# Fitting a minibinder to a DUF2059 domain

A glutamate set beside a stretch of hydrophobic side chains marked the binding site on this target, a DUF2059 domain-containing protein from Lysobacter capsici. All structures and effects described here were computed, with none measured experimentally.

Target sequence: MKRPIAGLLFCFGLLAGCHRQSSATAEDLVEISELVALSKLGLPLTVFPRADDRASKEYRDFLGCIDSHDGAELRKTFAAAFRQHMSEREIDDAVMFYRSEAGRRLTQSELAHSRFMVGLSTQEPSSLSENDEREIKVFESTAAGRKARIDGTYADPEMVRKISDQAMKMVEQCARKIKQR

Starting 92-residue minibinder: MKKKPLYYRRLLHFLYIFVNNIFEKIAKGEINDGFAKTMLEVLLEVLERYFDDDPDEEIERNLEIIRKKRDNGDPEEFAEALLAYLKKLIRE

Computed backbone of the complex, before any changes:
């Protein structure tokens, strides 16, 4: 007696093949990888470079302003850089990685360690597991992973200037706000 | 080469971007030298924390080159040394 399950699995296999991929955008990659949040972490140092400066209400208000800034111009600039250097397939692959458990843990680990390194947090975060590190290295060996994480895709001279100007504009806006009362 | 935490790579890109911006502004006379030096010292401290757990002889040699430029008082040379090492680190 032949099981009907084999026929159903064959049909489901064909339907699964047809349902392969939704288009991810460069903006999706910037968002899921937290690139804007990461880029903001050093900005308080440009106004409050010394530890004594960081005990003030002005420092706390500045941090709040930077944290709440949506970074829309930075988001557009990062997305344009990815669009310029990555194919649609490479962007899809990178977004897929950042949606994975290893990608999500990497992103949270990058933010936590960067906060610690710039003095926004006093608690040293734990390291990633060896298994996660292997998955990340596999991703980084692909064209998508290399472009998203290694090559400094947003580090060409024009993009560097644009990112710097937009970041400093955010700093100036927030510094002006804390002076106003 | 010593293993670097994978999760610091994008922080290195942003350190590079910030130091490059300071270097360009020093060269154009668009930033106060004292303020530029203070910012570069803080960015060097962030870079030093990147290596805090496991500096080898090559890393320590490169950091010492940068520290010497910091101590000699020319902010443009300090920025240039820091930028050169950050470029090397990004390339692997």
């Amino acid at each position: 007696m032949k099981r009907p399950i084999a026929g159903l699995l064959f049909c489901f296999g064909l339907l699964a093949g047809c349902h392969r991929q939704s288009s991810a955008t460069a903006e999706d990659l910037v968002e899921i990888s937290e690139l804007v949040a990461l880029s903001k972490l050093g900005l308080p140092l440009t106004v409050f470079p010394r530890a004594d400066d960081r005990a003030s209400k002005e420092y706390r208000d500045f941090l709040g302003c930077i944290d709440s800034h949506d970074g829309a111009e930075l988001r557009k600039t990062f997305a344009a850089a990815f669009r310029q250097h990555m194919s649609e397939r490479e962007i899809d692959d990178a977004v897929m990685f950042y949606r994975s458990e290893a990608g999500r843990r990497l992103t949270q680990s990058e933010l936590a360690h960067s906060r610690f390194m710039v003095g926004l947090s006093t608690q040293e975060p734990s390291s990633l597991s060896e298994n996660d590190e292997r998955e990340i290295k596999v991703f980084e060996s692909t064209a998508a992973g290399r472009k998203a994480r290694i090559d400094g895709t947003y580090a060409d001279p024009e993009m560097v200037r644009k990112i710097s100007d937009q970041a400093m504009k955010m700093v100036e806006q927030c510094a002006r706000k804390i002076k106003q009362r | 080469m010593k293993k670097k935490p994978l999760y610091y790579r994008r922080l290195l890109h942003f350190l590079y971007i910030f130091v490059n911006n300071i270097f360009e502004k020093i060269a154009k006379g668009e930033i106060n030298d004292g303020f530029a030096k203070t910012m570069l010292e803080v960015l060097l401290e962030v870079l030093e924390r990147y290596f805090d757990d496991d500096p080898d002889e090559e890393i320590e040699r490169n950091l010492e080159i940068i520290r010497k430029k910091r101590d000699n008082g020319d902010p443009e040379e300090f920025a240039e040394a820091l930028l050169a090492y950050l470029k090397k680190l990004i390339r692997e």

The binder laid its first helix across the site, reaching that glutamate, target E110, while its second helix lay near target L45, P49 and M117. Each step made two substitutions in the best design so far.

## L6R and R10N

Binder L6 rested against target E133, I136 and K137, while binder R10 hydrogen-bonded to target S33 and paired with E110. The predicted verdict on L6R with R10N was reduced binding, and the starting design stayed.

The binder shifted. R6 reached target E140, but N10 lost S33 and traded the salt bridge for a hydrogen bond, probably a poor exchange.

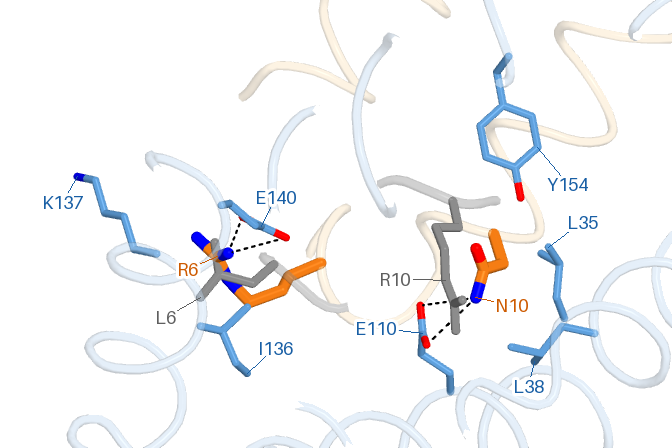
R10N and L6R near target L38, E110, I136 and E140, with old side chains gray, new ones orange and target residues blue. Each close-up shows one of several predicted models, with close polar atoms joined by dashes; only those that persist from model to model count as bonds in the text.

## Y7L and V46T

Binder Y7 lay against target S109, E110, H113 and L128, and binder V46 against target M117. Predicted binding moved in neither direction with Y7L and V46T, so neither was kept.

L7 retained H113 and L128, perhaps enough hydrophobic contact, while T46 only grazed the target.

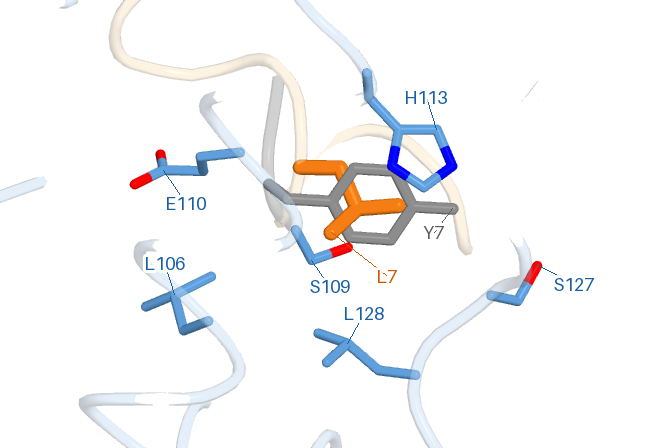
Y7L beside target S109, E110, H113 and L128.

## R9W and F35N

Binder R9 leaned on target I150, and binder F35 brushed target T46. The R9W, F35N variant was predicted to bind far less strongly than the best design so far.

No reliable arrangement emerged. Tryptophan may have crowded the site, or losing F35 may have unsettled the binder's fold.

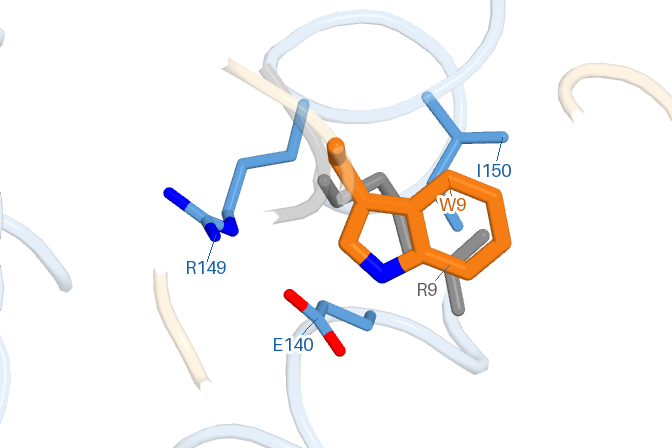
R9W beside target E140, R149 and I150.

## L6R and L11I

Binder L6 sat by target I136, and binder L11 met target S114 and M117. With L6R and L11I, expected binding fell sharply.

The complex could not be modelled confidently. Isoleucine branches close to the backbone and may have fitted poorly, but L6R could also have been responsible.

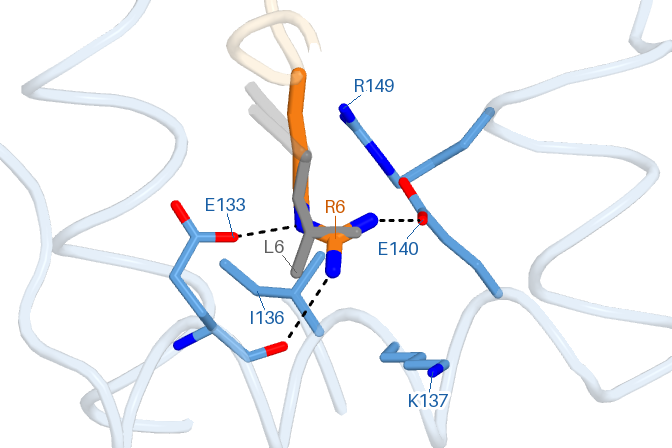
L6R beside target E133, I136, K137 and E140.

## L11F and R49K

Binder L11 touched target S114 and M117, while binder R49 hydrogen-bonded to the backbone of target F116 and M117. The computed verdict on L11F with R49K was improved binding, and this became the best design so far.

F11 additionally reached target V118, while K49 kept the F116 hydrogen bond and settled against that residue. The larger ring plausibly filled the hydrophobic patch better, though its contribution was not isolated.

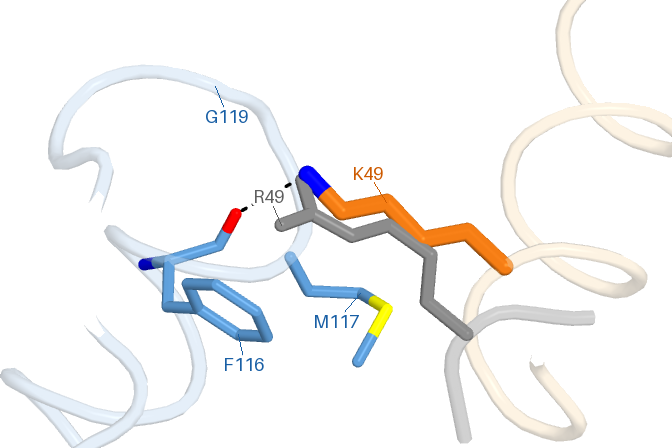
R49K beside target F116, M117 and G119.

## R9F and E24S

In this design, binder R9 formed a salt bridge with target E140, and binder E24 with target R161. R9F with E24S sent predicted binding steeply downward.

F9 lay against target R149 and I150, while S24 found no stable partner. Losing both charge pairs was the likely cost.

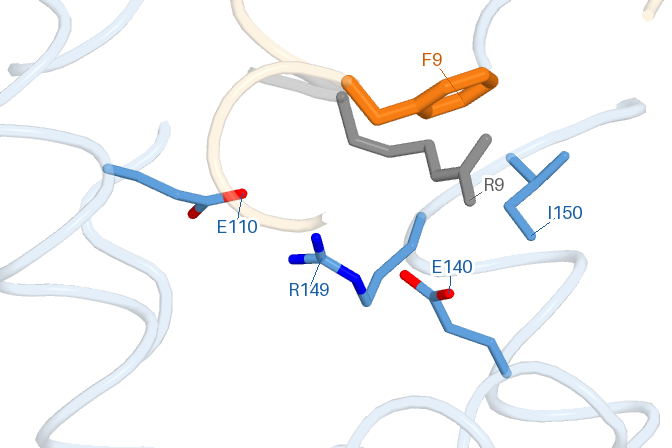
R9F beside target E140, R149 and I150.

## R10Q and K49M

Binder R10 linked target S33 and E110, and binder K49 hydrogen-bonded to the target's F116 backbone. The R10Q, K49M variant was expected to bind much more weakly than the best design so far.

Q10 retained only target L38, and M49 only M117. Hydrophobic contact apparently could not replace the polar links.

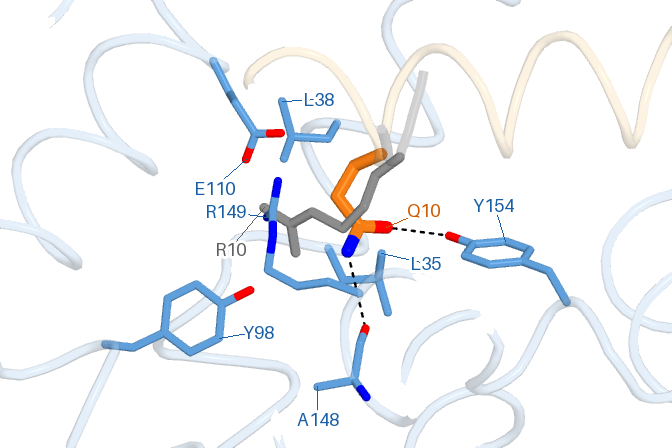
R10Q beside target L38, Y98, E110 and R149.

## R10K and K25E

Binder R10 held target S33 and E110, whereas binder K25 had no consistent partner. Making R10K and K25E lowered modelled binding greatly.

K10 kept the E110 salt bridge and hydrogen-bonded to target Y98, but lost S33. E25 remained unengaged. Charge alone therefore seemed insufficient: arginine's broad guanidinium group can span partners that lysine's single amine cannot.

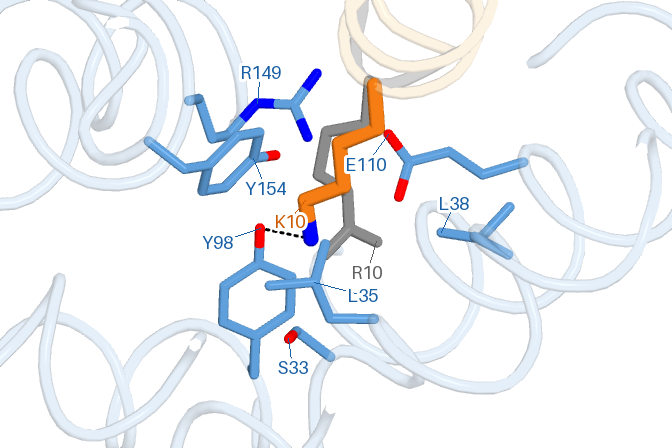
R10K beside target S33, Y98 and E110.

## R10S and Y50H

Besides its polar links, binder R10 touched target L38 and Y154; binder Y50 skimmed target M117. The predicted verdict on R10S with Y50H was greatly reduced binding.

The binder's placement was uncertain. Serine was probably too short to connect S33 and E110.

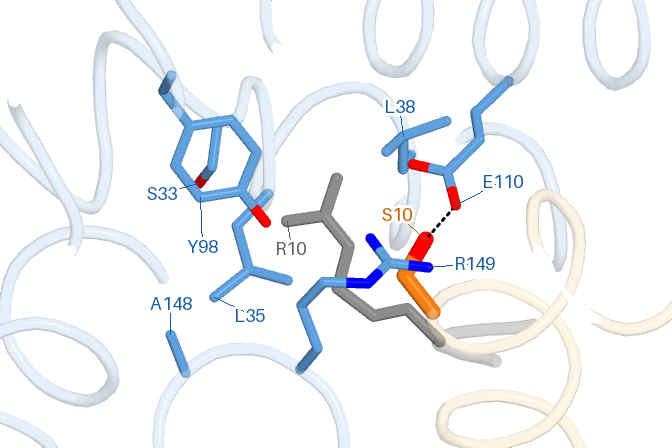
R10S beside target S33, L38 and E110.

## Y7F and F11Y

Binder Y7 now hydrogen-bonded to target E133 and the L128 backbone, while binder F11 met target S114, M117 and V118. Y7F with F11Y pushed computed binding far downward.

No dependable complex resulted. Because position 7 had earlier tolerated leucine, the likelier culprit was Y11's hydroxyl in a largely nonpolar patch, although the background had changed.

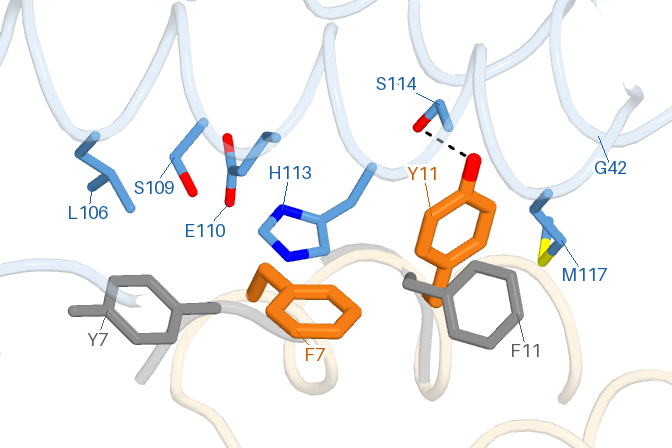
Y7F and F11Y beside target S109, H113, S114 and M117.

## R10D and E24T

Binder R10 and E24 paired with target E110 and R161, respectively. The R10D, E24T variant was predicted to bind far more weakly than the best design so far.

It had no trustworthy placement. Aspartate would be expected to repel E110, and threonine could not preserve the R161 salt bridge.

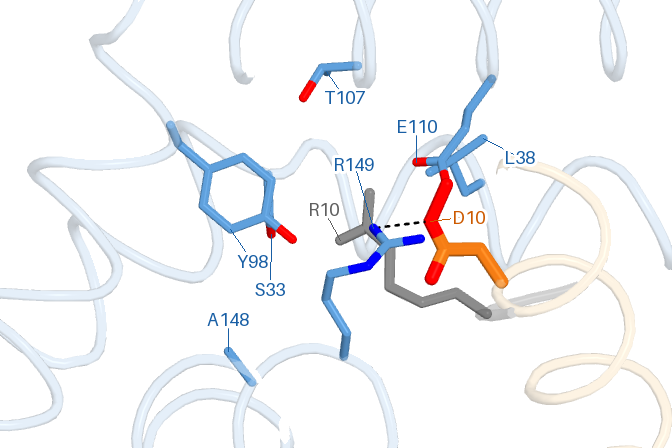
R10D beside target S33, E110 and R149.

## L6K and I90K

Binder L6 touched target I136 and formed a backbone hydrogen bond with R149; binder I90 grazed target I150. With L6K and I90K, predicted binding stayed about level, and neither was retained.

K6 lost steady contact and K90 stayed peripheral. Binder Y7 took up the R149 hydrogen bond, possibly compensating.

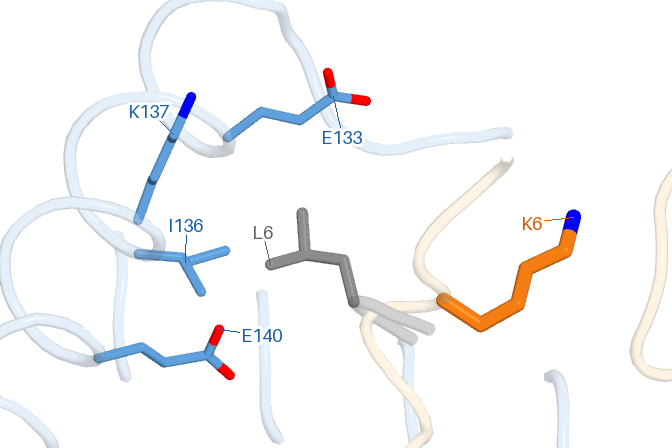
L6K beside target E133, I136, K137 and E140.

## Y8L and K25M

Binder Y8 rested on target H113 and M117, while binder K25 lacked a regular contact. The modelled verdict on Y8L with K25M was essentially unchanged binding, so both were set aside.

L8 kept those partners and added target S114, while M25 stayed free. An aromatic ring seemed unnecessary at position 8.

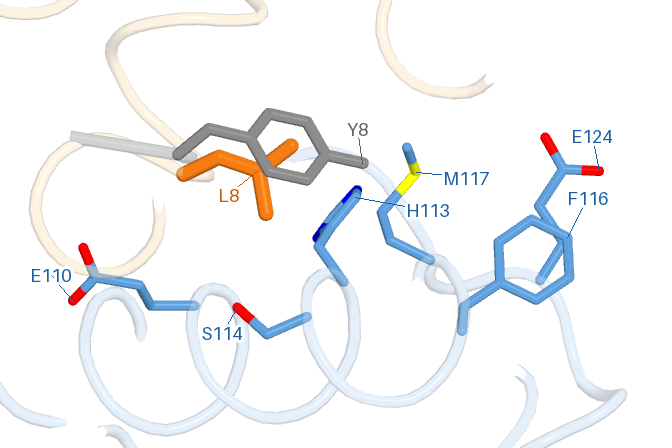
Y8L beside target H113, S114 and M117.

## K3W and F14V

Binder K3 hardly reached target E133, and binder F14 nestled among target L35, L38, S39 and F78. K3W with F14V gave predicted binding no clear direction, and neither was kept.

W3 made no lasting contact, and V14 touched only S39. Binder F11 and H13 gained contacts with target L38 and G152, perhaps offsetting the lost ring.

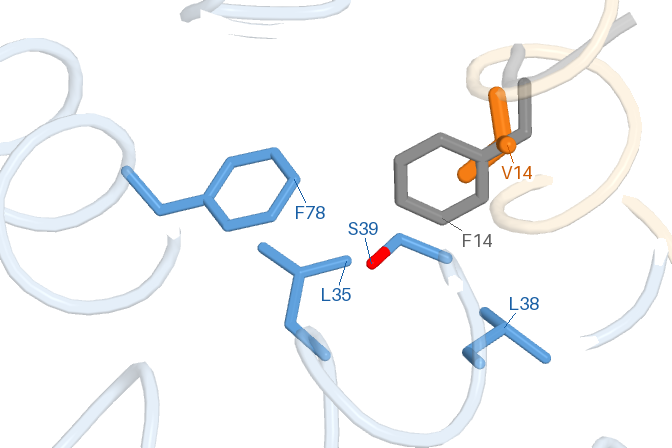
F14V beside target L35, L38, S39 and F78.

## F14I and N20S

Binder F14 occupied that same pocket, and binder N20 touched target V160. The F14I, N20S variant was predicted to bind more strongly than the best design so far, and replaced it.

I14 touched target S39 and F78, and S20 kept V160. Binder K3 and K4 gained salt bridges to target E124 and E133. Isoleucine may have let the helix seat better while reaching farther than valine, but N20S could share the credit.

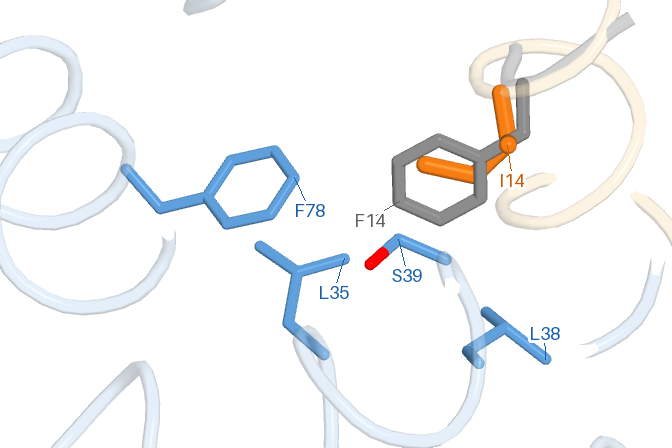
F14I beside target L35, L38, S39 and F78.

## K3R and F18M

Binder K3 paired with target E124, and binder F18 lay against target L43 and A167. Making K3R and F18M lowered expected binding.

R3 had no steady partner, and M18 touched target G42 instead. Losing either the charge pair or the ring's packing could have mattered.

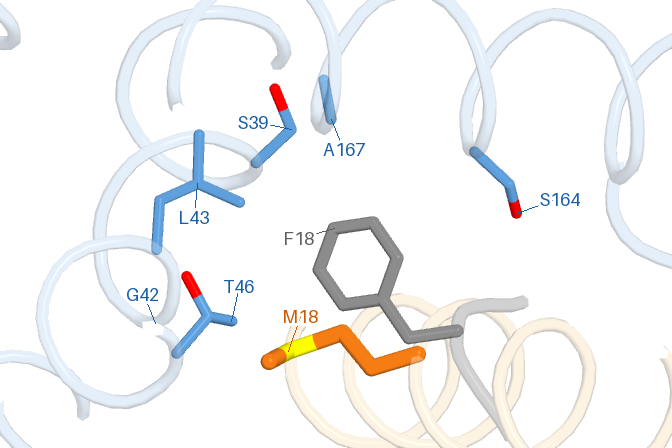
F18M beside target G42, L43 and A167.

## K4H and N21L

Binder K4 paired with target E133, and binder N21 touched target S164. The predicted verdict on K4H with N21L was reduced binding.

L21 added target M168, but H4 disengaged, and the K3 salt bridge and Y7 hydrogen bonds disappeared. Those losses probably outweighed the gain.

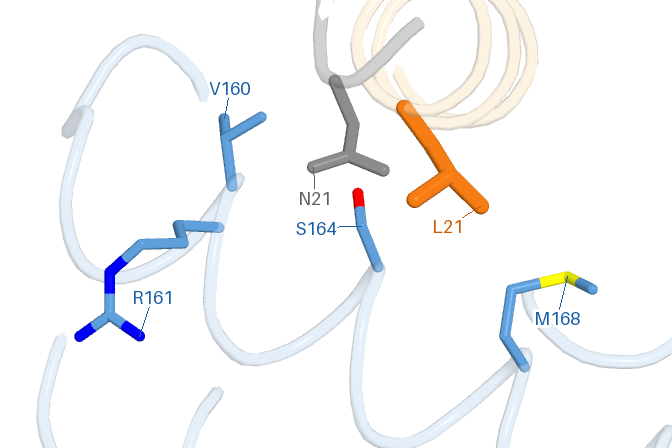
N21L beside target V160, S164 and M168.

## L6D and V42S

Binder L6 met target E133 and I136, and binder V42 met target L45 and P49. L6D with V42S moved computed binding downward.

D6 brought negative charge near target E140, and the K3 and K4 salt bridges vanished. S42 hydrogen-bonded to the P49 backbone but lost L45. Repulsion and poorer packing were both plausible causes.

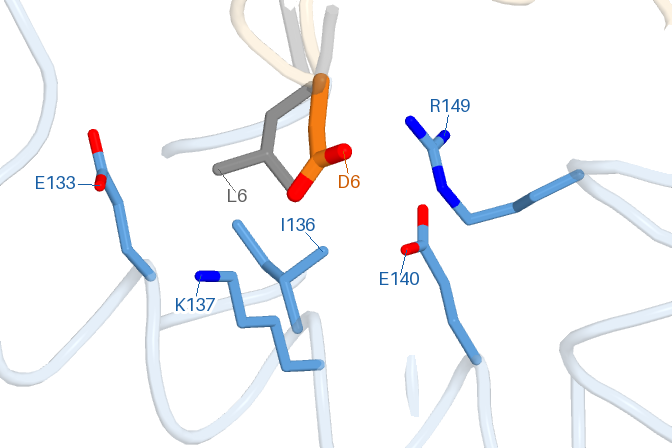
L6D beside target E133, I136 and E140.

## What the predictions favored

The best design carried L11F, F14I, N20S and R49K, and was predicted to bind far better than the start, with a confidently modelled interface.

Final sequence: MKKKPLYYRRFLHILYIFVSNIFEKIAKGEINDGFAKTMLEVLLEVLEKYFDDDPDEEIERNLEIIRKKRDNGDPEEFAEALLAYLKKLIRE

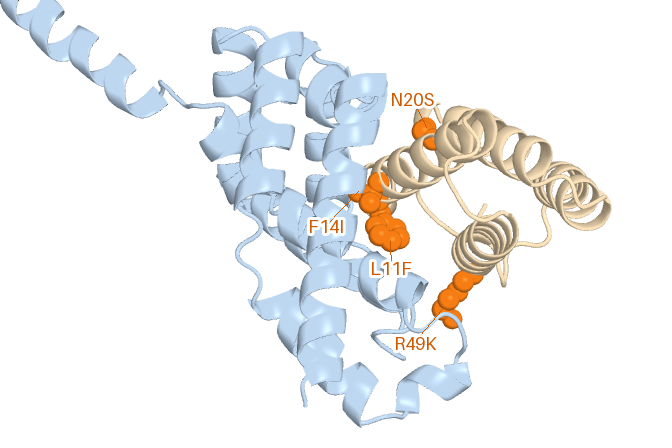
The final complex, with the target pale blue, the binder pale orange and side chains that differ from the start as orange spheres.

The predictions most consistently favored arginine at binder position 10, linking target S33 and E110. Every variant replacing it fared worse, even with lysine, although each carried a second substitution.

They also favored hydrophobic side chains of particular shapes: binder F11 against target M117 and V118, I14 by F78, F18 by L43 and V42 by L45. Leucine was tolerated at binder positions 7 and 8. Around this core, the favored design placed binder K3, K4 and R9 opposite target E124, E133 and E140, with K49 against F116.

The choices to avoid, subject to the same pairing caveat, were isoleucine or tyrosine at binder position 11, aromatics at 9, and aspartate at 6 or 10, beside the target's glutamates.